# Tuning a minibinder against Paenibacillus thioredoxin

A protein surface that mixes exposed hydrophobic side chains with charged ones poses an awkward chemical problem. A binder has to cover the greasy parts without stranding nearby charges away from water. This site on thioredoxin from Paenibacillus presented such a mixture to a 69-residue helical minibinder.

Target sequence: MTHVQEITSVNEIDTFIQNNRLSMLYVSQDNCSVCHAIYPKLKELLNHYPEIKLAHIDASQVEAVAGKLLTFTVPTIILFYDQREYLRDGRFVQFEQLKARLDEVYNAI

Starting binder: MSDEELYRYMERAIYRMYAMARAKGREAEFLELFAEFLRAVRRLGPEAPSREIFVAYREFERKFRERIQ

Computed backbone of the complex, before any changes:
Amino acid sequence: MTHVQEITSVNEIDTFIQNNRLSMLYVSQDNCSVCHAIYPKLKELLNHYPEIKLAHIDASQVEAVAGKLLTFTVPTIILFYDQREYLRDGRFVQFEQLKARLDEVYNAI
Amino acid sequence: MSDEELYRYMERAIYRMYAMARAKGREAEFLELFAEFLRAVRRLGPEAPSREIFVAYREFERKFRERIQ
């Protein structure tokens, strides 16, 4: 099973990114049907990339996350590589394209 | 412009405005305006189409031009 860290404060975001060379953040809300549809697909995809560590952030509980990450909608998917944003996507994510981007960075490590 | 194209336009525009605000030492003012925009988007709900978000975005952009740009 993919182990997902639940981030409950903005300060935990920086700690998570610092502790994991490849860090993916998934920002969602409970009342978001697209978030519920995308999340299991994202977790299944990441089973193929064990070095990418996944954290989930509930935007309704971590209100400062939107200002911290400059995101204005949910879901938001952000990959950090060595503490720098490598890619970002949202509710229009196409998983074939996401997979190709992940292969590119994963093969470079 | 499609819903996705409008979304990506707003995303790129916000990053550009943020970079400009930082260059002018006005990051705190930008974040206050951005917080207003976020509250407006939140009232629309998490599944609001980009064209509805864009109404709130235009007001944010207008204030940015008047106060920061």
């Amino acid at each position: 099973m993919t182990h997902v860290q639940e981030i409950t404060s903005v300060n935990e975001i920086d700690t998570f990114i610092q502790n994991n060379r490849l860090s993916m953040l998934y920002v969602s809300q409970d009342n978001c049907s697209v978030c519920h549809a995308i999340y299991p697909k994202l977790k299944e995809l990441l089973n193929h990339y064990p070095e990418i560590k996944l954290a989930h952030i509930d935007a309704s509980q971590v209100e400062a996350v939107a200002g911290k990450l400059l995101t204005f909608t949910v879901p938001t998917i952000i990959l950090f590589y060595d503490q720098r944003e490598y890619l970002r996507d949202g509710r229009f994510v196409q998983f074939e394209q996401l997979k190709a981007r992940l292969d590119e960075v994963y093969n470079a490590i | 412009m499609s819903d996705e194209e409008l979304y990506r336009y707003m995303e790129r525009a916000i990053y550009r405005m943020y970079a400009m605000a930082r260059a002018k030492g006005r990051e705190a003012e930008f974040l206050e305006l951005f917080a207003e925009f976020l509250r407006a988007v939140r009232r629309l709900g998490p599944e609001a189409p980009s064209r509805e978000i864009f109404v709130a975005y235009r007001e944010f952009e207008r204030k940015f031009r008047e106060r920061i740009q």

All structures and binding outcomes here were predicted by computer, and none was measured.

In the starting model, the binder's three helices surrounded the target's Phe72, with further contacts at Leu70 and the stretch from Arg88 to Phe92. A binder loop reached the target's Cys32 and Ser33. Each step made one mutation in the running best, and only improvements were carried forward.

## Step 1: Tyr18 to Phe

Changing Tyr18 to Phe left predicted binding about the same. Either ring rested against the target's Leu70, suggesting that the tyrosine hydroxyl added little.

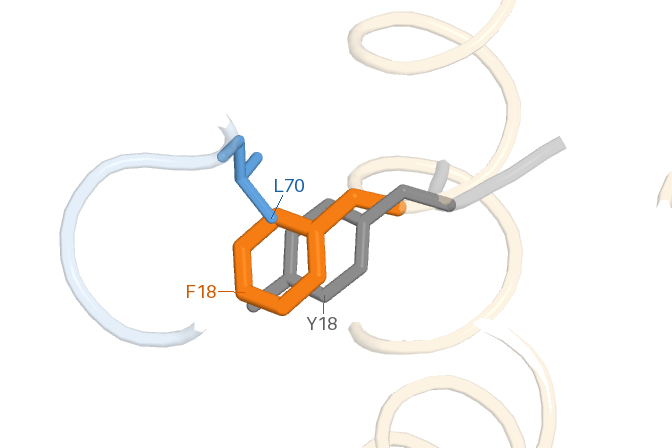
Tyr18 to Phe beside target Leu70, with the old side chain in gray, the new one in orange and the target in blue. Only one of the repeated predictions is pictured each time, with dashes for its possible hydrogen bonds; only those that persist from model to model count as bonds in the text.

## Step 2: Glu47 to Trp

Mutating Glu47 to Trp brought a predicted loss. This loop glutamate had hydrogen-bonded to the target's Ser33, including its backbone. Tryptophan kept a bond to Ser33 and touched neighboring Val34, but the backbone bond disappeared, as did the contact between binder Pro46 and target Asn31. The bulky ring may have unsettled the loop.

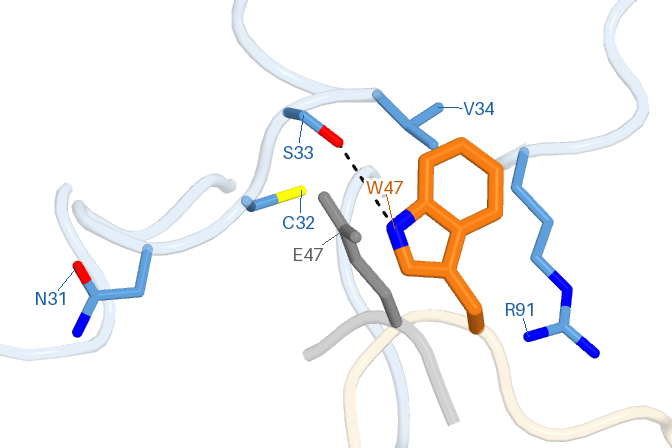
Glu47 to Trp, with target Asn31, Cys32, Ser33, Val34 and Arg91.

## Step 3: Glu11 to Gln

Replacing Glu11 with Gln produced a large predicted gain and became the running best. On the first helix, glutamate had only grazed the target's Phe72 and Arg88, whereas glutamine settled against Arg88. Elsewhere, target Arg91 gained a salt bridge with binder Asp3 and a hydrogen bond with binder Ser50.

Glutamine has nearly the shape of glutamate but no charge. A neutral amide probably cost less to bury beside Phe72 than a carboxylate that had formed no steady salt bridge with the target.

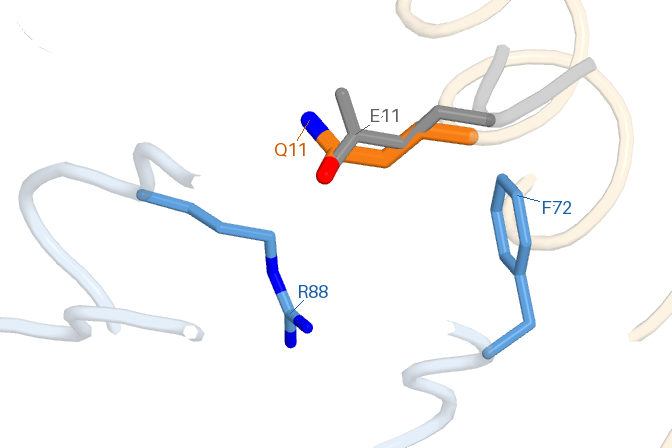
Glu11 to Gln, with target Phe72 and Arg88.

## Step 4: Ile14 to Met

The modelled interface deteriorated sharply with Ile14 to Met. Both side chains reached from the first helix to the target's Phe72, so the contacts alone did not explain the loss. Flexible methionine may have supported the ring less well than compact, branched isoleucine.

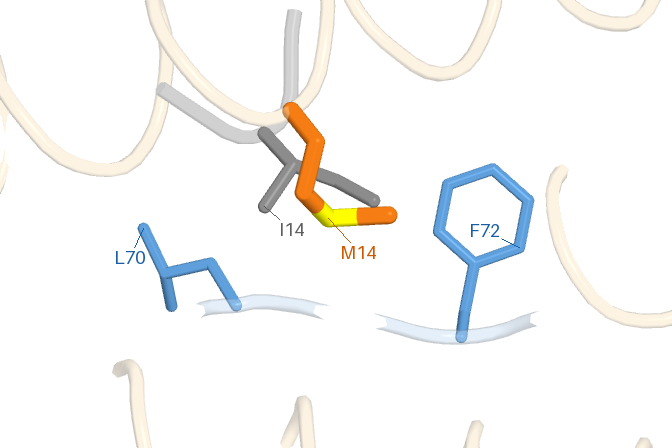
Ile14 to Met, with target Leu70 and Phe72.

## Step 5: Arg67 to Glu

Swapping Arg67 to Glu made no appreciable difference to predicted binding. Neither residue engaged the target steadily from the third helix, although binder Gln11 picked up contacts with target Leu70 and Phe72.

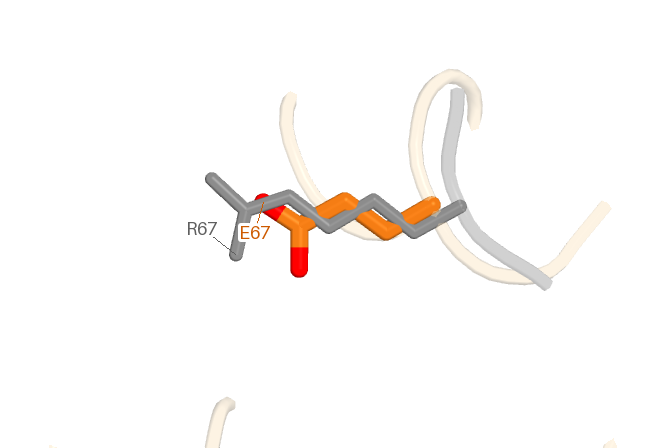
Arg67 to Glu, with no target residue near enough to draw.

## Step 6: Phe37 to Leu

With Phe37 to Leu, the modelled interaction got much weaker. Phenylalanine on the second helix had met the target's Phe72, while leucine made no lasting target contact. Binder Phe34 now touched Phe72 but left target Gly67. Leucine, though hydrophobic, apparently lacked the reach of the ring.

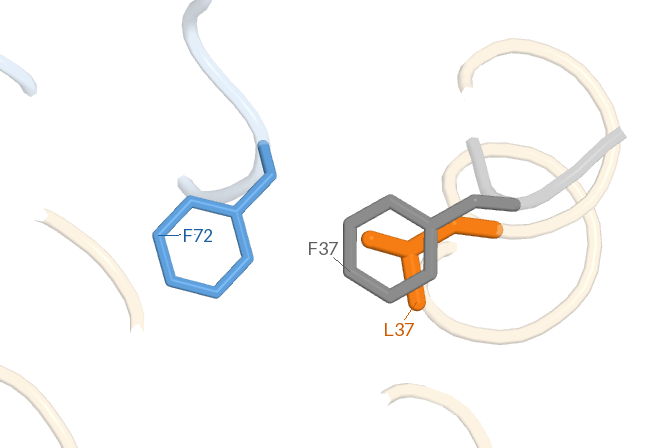
Phe37 to Leu, with target Phe72.

## Step 7: Ile14 to Leu

Ile14 to Leu weakened the modelled interaction. Leucine preserved the contact with target Phe72 and even added one with Leu70, so touching more of the target was not enough. Together with the methionine result, this suggested a preference for isoleucine's shape, which branches close to the backbone.

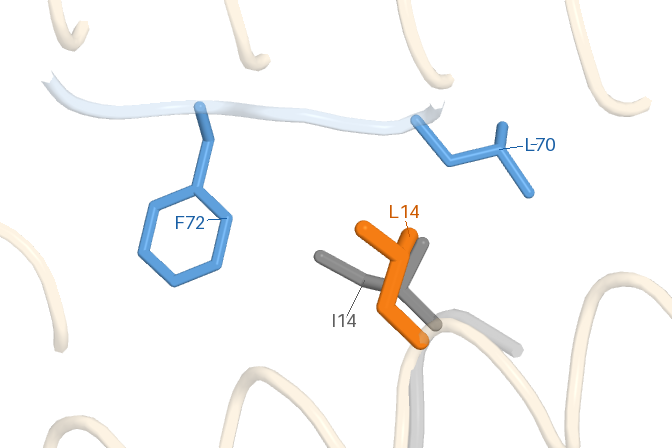
Ile14 to Leu, with target Leu70 and Phe72.

## Step 8: Met10 to Ile

Predicted binding held steady after Met10 to Ile. Both residues lay against the target's Phe72, and binder Gln11 gained contacts with that ring and the target's Leu70 backbone. Position 10 seemed less particular about shape than position 14, one helical turn away.

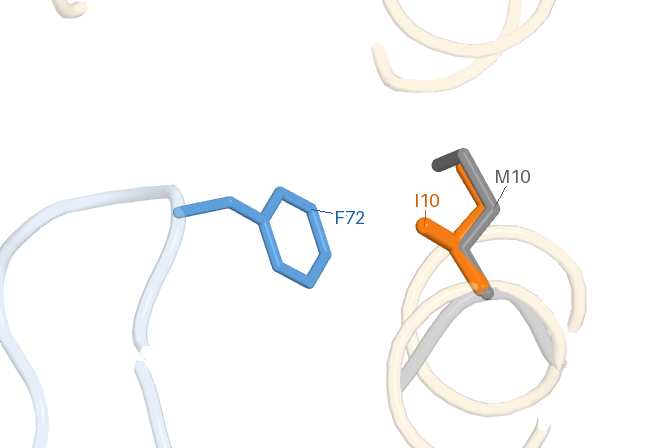
Met10 to Ile, with target Phe72.

## Step 9: Phe34 to Ile

A large predicted loss followed Phe34 to Ile. The ring had covered the target's Gly67 and Leu70, but isoleucine found no stable hold, and new contacts elsewhere did not compensate. Glycine leaves its backbone exposed, and a broad, flat ring probably covered that surface in a way the shorter side chain could not.

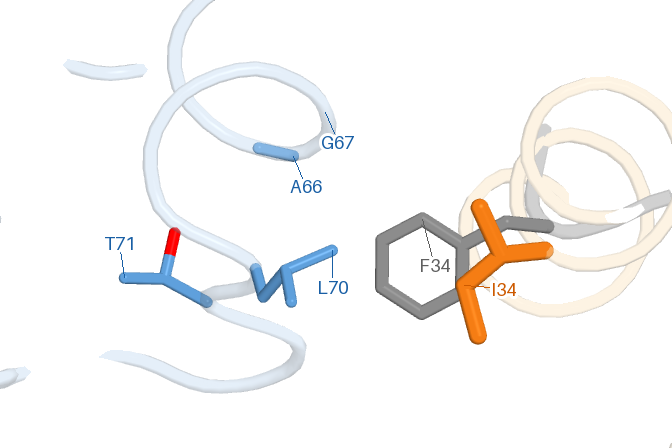
Phe34 to Ile, with target Ala66, Gly67, Leu70 and Thr71.

## Step 10: Leu38 to Val

The modelled interface improved with Leu38 to Val, which joined Gln11 in the running best. Valine kept leucine's contacts with target Ala66 and Phe72. Meanwhile, binder Leu31 reached target Gly67, and binder Gln11 touched Phe72 and hydrogen-bonded to the target's Leu70 backbone.

The smaller side chain may have let the second helix sit more snugly. The gain came despite lost hydrogen bonds from binder Glu47 to the target's Ser33 backbone and from binder Ser50 to target Arg91.

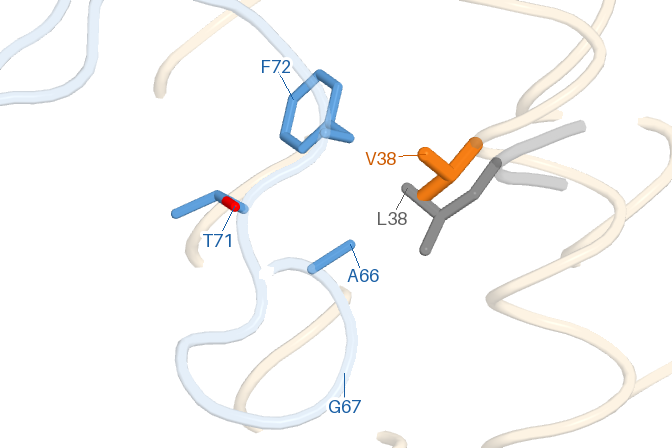
Leu38 to Val, with target Ala66, Gly67, Thr71 and Phe72.

## Step 11: Tyr18 to Leu

Tyr18 to Leu was neutral in the prediction. Leucine took over the contact with target Leu70, which binder Ile14 now also touched, so an aromatic ring appeared unnecessary here.

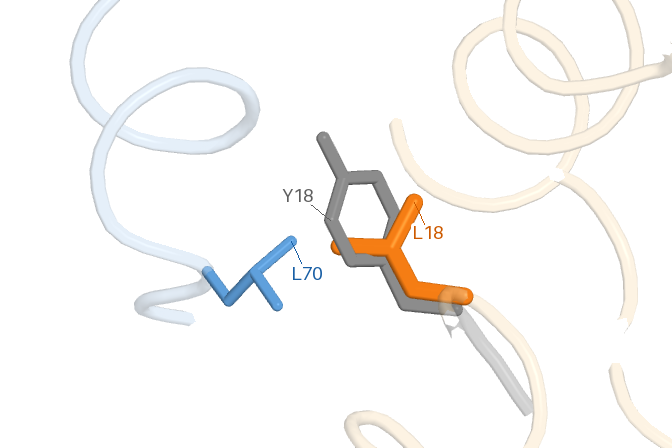
Tyr18 to Leu, with target Leu70.

## Step 12: Pro49 to Ala

Changing Pro49 to Ala gave neither a predicted gain nor a loss. Both loop residues only brushed the target's Arg91. Binder Tyr7 lost its contact with target Thr73 at no evident cost.

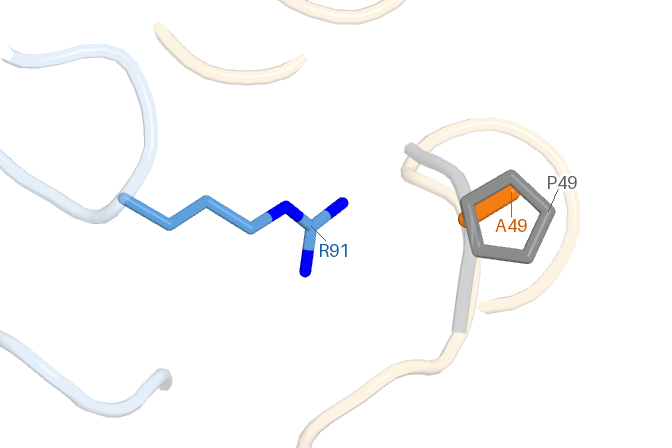
Pro49 to Ala, with target Arg91.

## Step 13: Gln11 to Trp

The modelled interface deteriorated on changing Gln11 to Trp. Tryptophan still leaned on the target's Phe72 and Arg88 but gave up the hydrogen bond to the Leu70 backbone, and binder Phe34 lost touch with target Gly67. Hydrogen bonds regained elsewhere did not make up the difference. A slim amide seemed to suit this space better than a bulky ring.

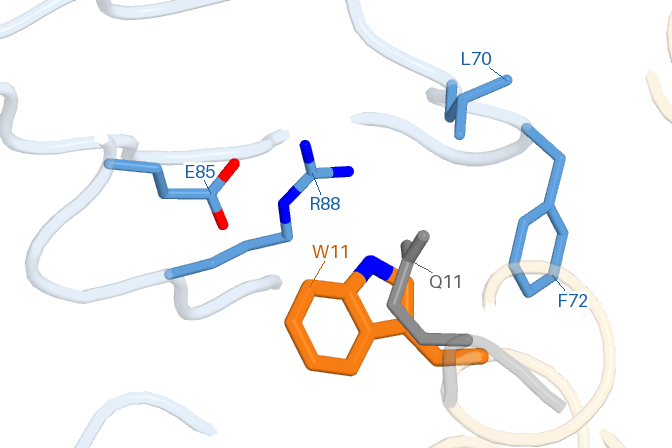
Gln11 to Trp, with target Leu70, Phe72, Glu85 and Arg88.

## Step 14: Glu47 to Asp

Shortening Glu47 to Asp left the modelled interaction about as strong as before. Aspartate retained the hydrogen bond to target Ser33. Unlike tryptophan, it kept the charge and added no bulk, which may be why the loop tolerated it.

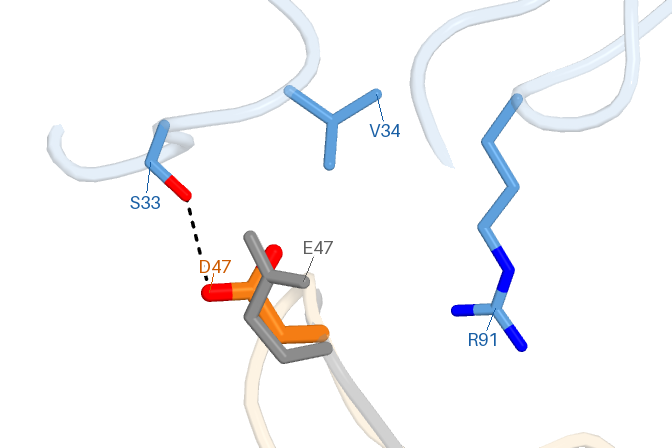
Glu47 to Asp, with target Ser33, Val34 and Arg91.

## Step 15: Arg67 to Glu

Arg67 to Glu, now tried alongside Val38, again had no clear effect on predicted binding. With either charge, the position had no settled partner on the target.

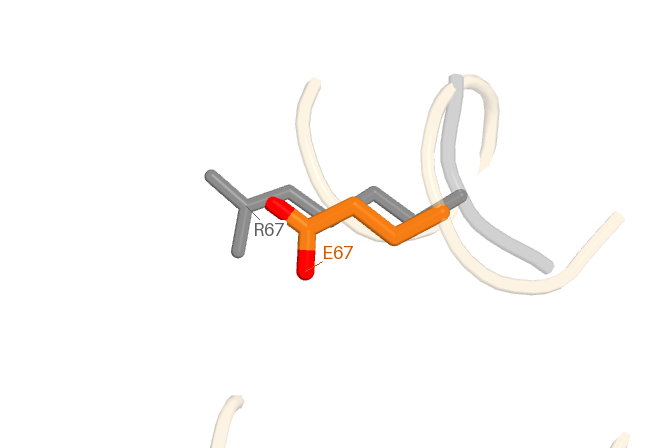
Arg67 to Glu, with no target residue within drawing range.

## Step 16: Asp3 to Val

The modelled interface fared about equally well with Asp3 to Val. Valine stayed against target Phe92 but could not keep the salt bridge to Arg91. Binder Glu47 paired with that arginine instead, perhaps compensating. The salt bridge from binder Arg8 to target Asp89 and the backbone bond from binder Ala48 to Arg91 also vanished, suggesting an adaptable polar network.

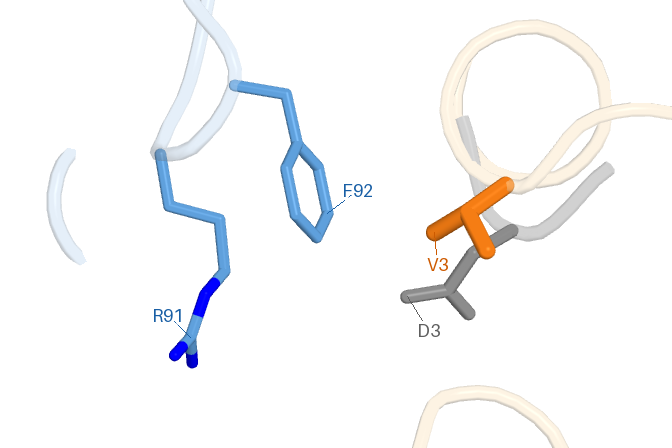
Asp3 to Val, with target Arg91 and Phe92.

## Step 17: Tyr18 to Arg

Predicted binding hardly moved with Tyr18 to Arg. Arginine maintained the contact with target Leu70, plausibly through its hydrocarbon stem, while binder Ile14 and Phe30 also closed around that leucine.

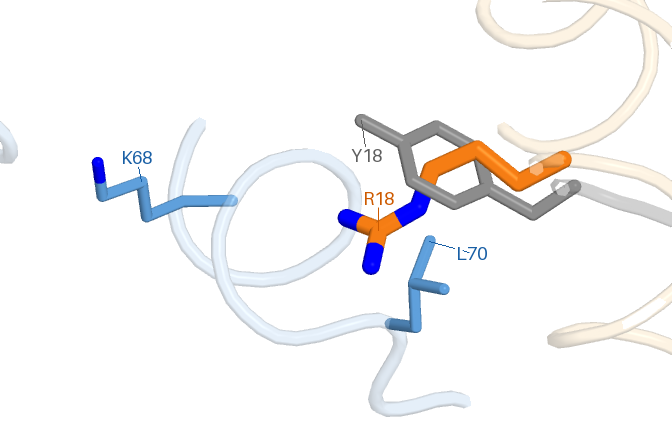
Tyr18 to Arg, with target Lys68 and Leu70.

## Step 18: Pro46 to Ala

Pro46 to Ala left the modelled interaction essentially unchanged. Alanine sat against the target's Cys32 as proline had, so the rigid ring seemed dispensable.

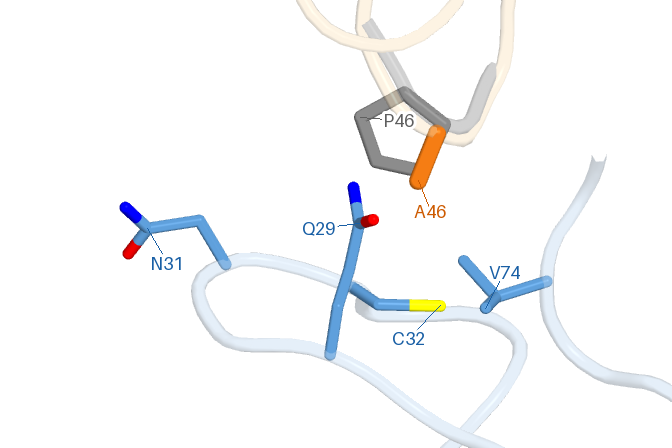
Pro46 to Ala, with target Gln29, Asn31, Cys32 and Val74.

## Step 19: Tyr18 to Asp

Mutating Tyr18 to Asp produced no real predicted change. Even this short, charged residue touched target Leu70. Binder Ile14 and Phe30 joined it there, possibly covering for the missing ring, and binder Arg42 gained a hydrogen bond to target Ser60.

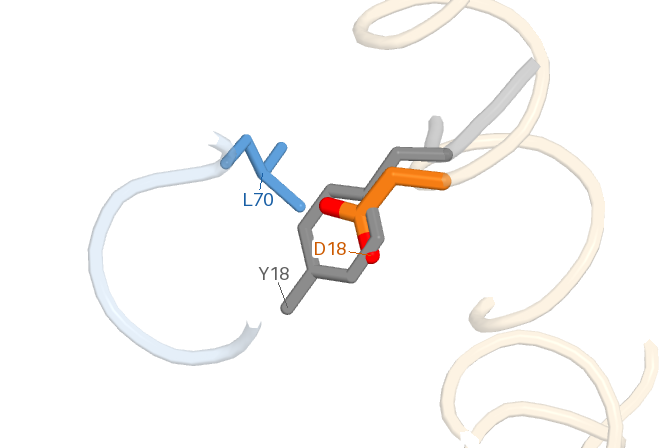
Tyr18 to Asp, with target Leu70.

## The overall best: Glu11 to Gln with Leu38 to Val

The best design carried Gln11 and Val38, and showed a large predicted gain over the start with a confidently modelled interface.

Final binder: MSDEELYRYMQRAIYRMYAMARAKGREAEFLELFAEFVRAVRRLGPEAPSREIFVAYREFERKFRERIQ

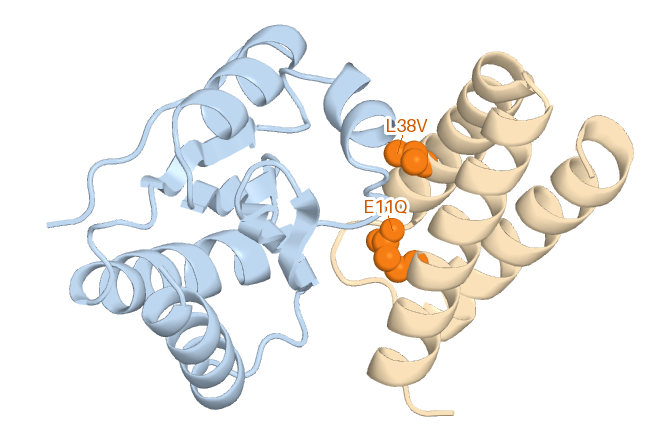
The final complex, with the target in pale blue, the binder in pale orange and the mutated side chains, Gln11 and Val38, as orange spheres.

## What this target wants from a binder

The predictions favored a closely fitted hydrophobic pocket around the target's Phe72, lined by binder Tyr7, Met10, Ile14, Phe34, Phe37, Val38 and Ile53, although Tyr7 and Ile53 were never varied. Among the residues tried, the preference was for aromatic rings at 34 and 37, isoleucine at 14 and the smaller valine at 38. At binder position 11, the models favored a neutral amide that could lie against target Arg88 and bond to the Leu70 backbone.

Around that core, either acidic residue served at binder position 47, facing target Ser33. Binder positions 3, 10, 18, 46, 49 and 67 accepted the substitutions tried without predicted benefit. The predictions argued against trading the rings at 34 and 37 for shorter aliphatic side chains, reshaping Ile14, leaving a negative charge at 11, or putting tryptophan at 11 or 47.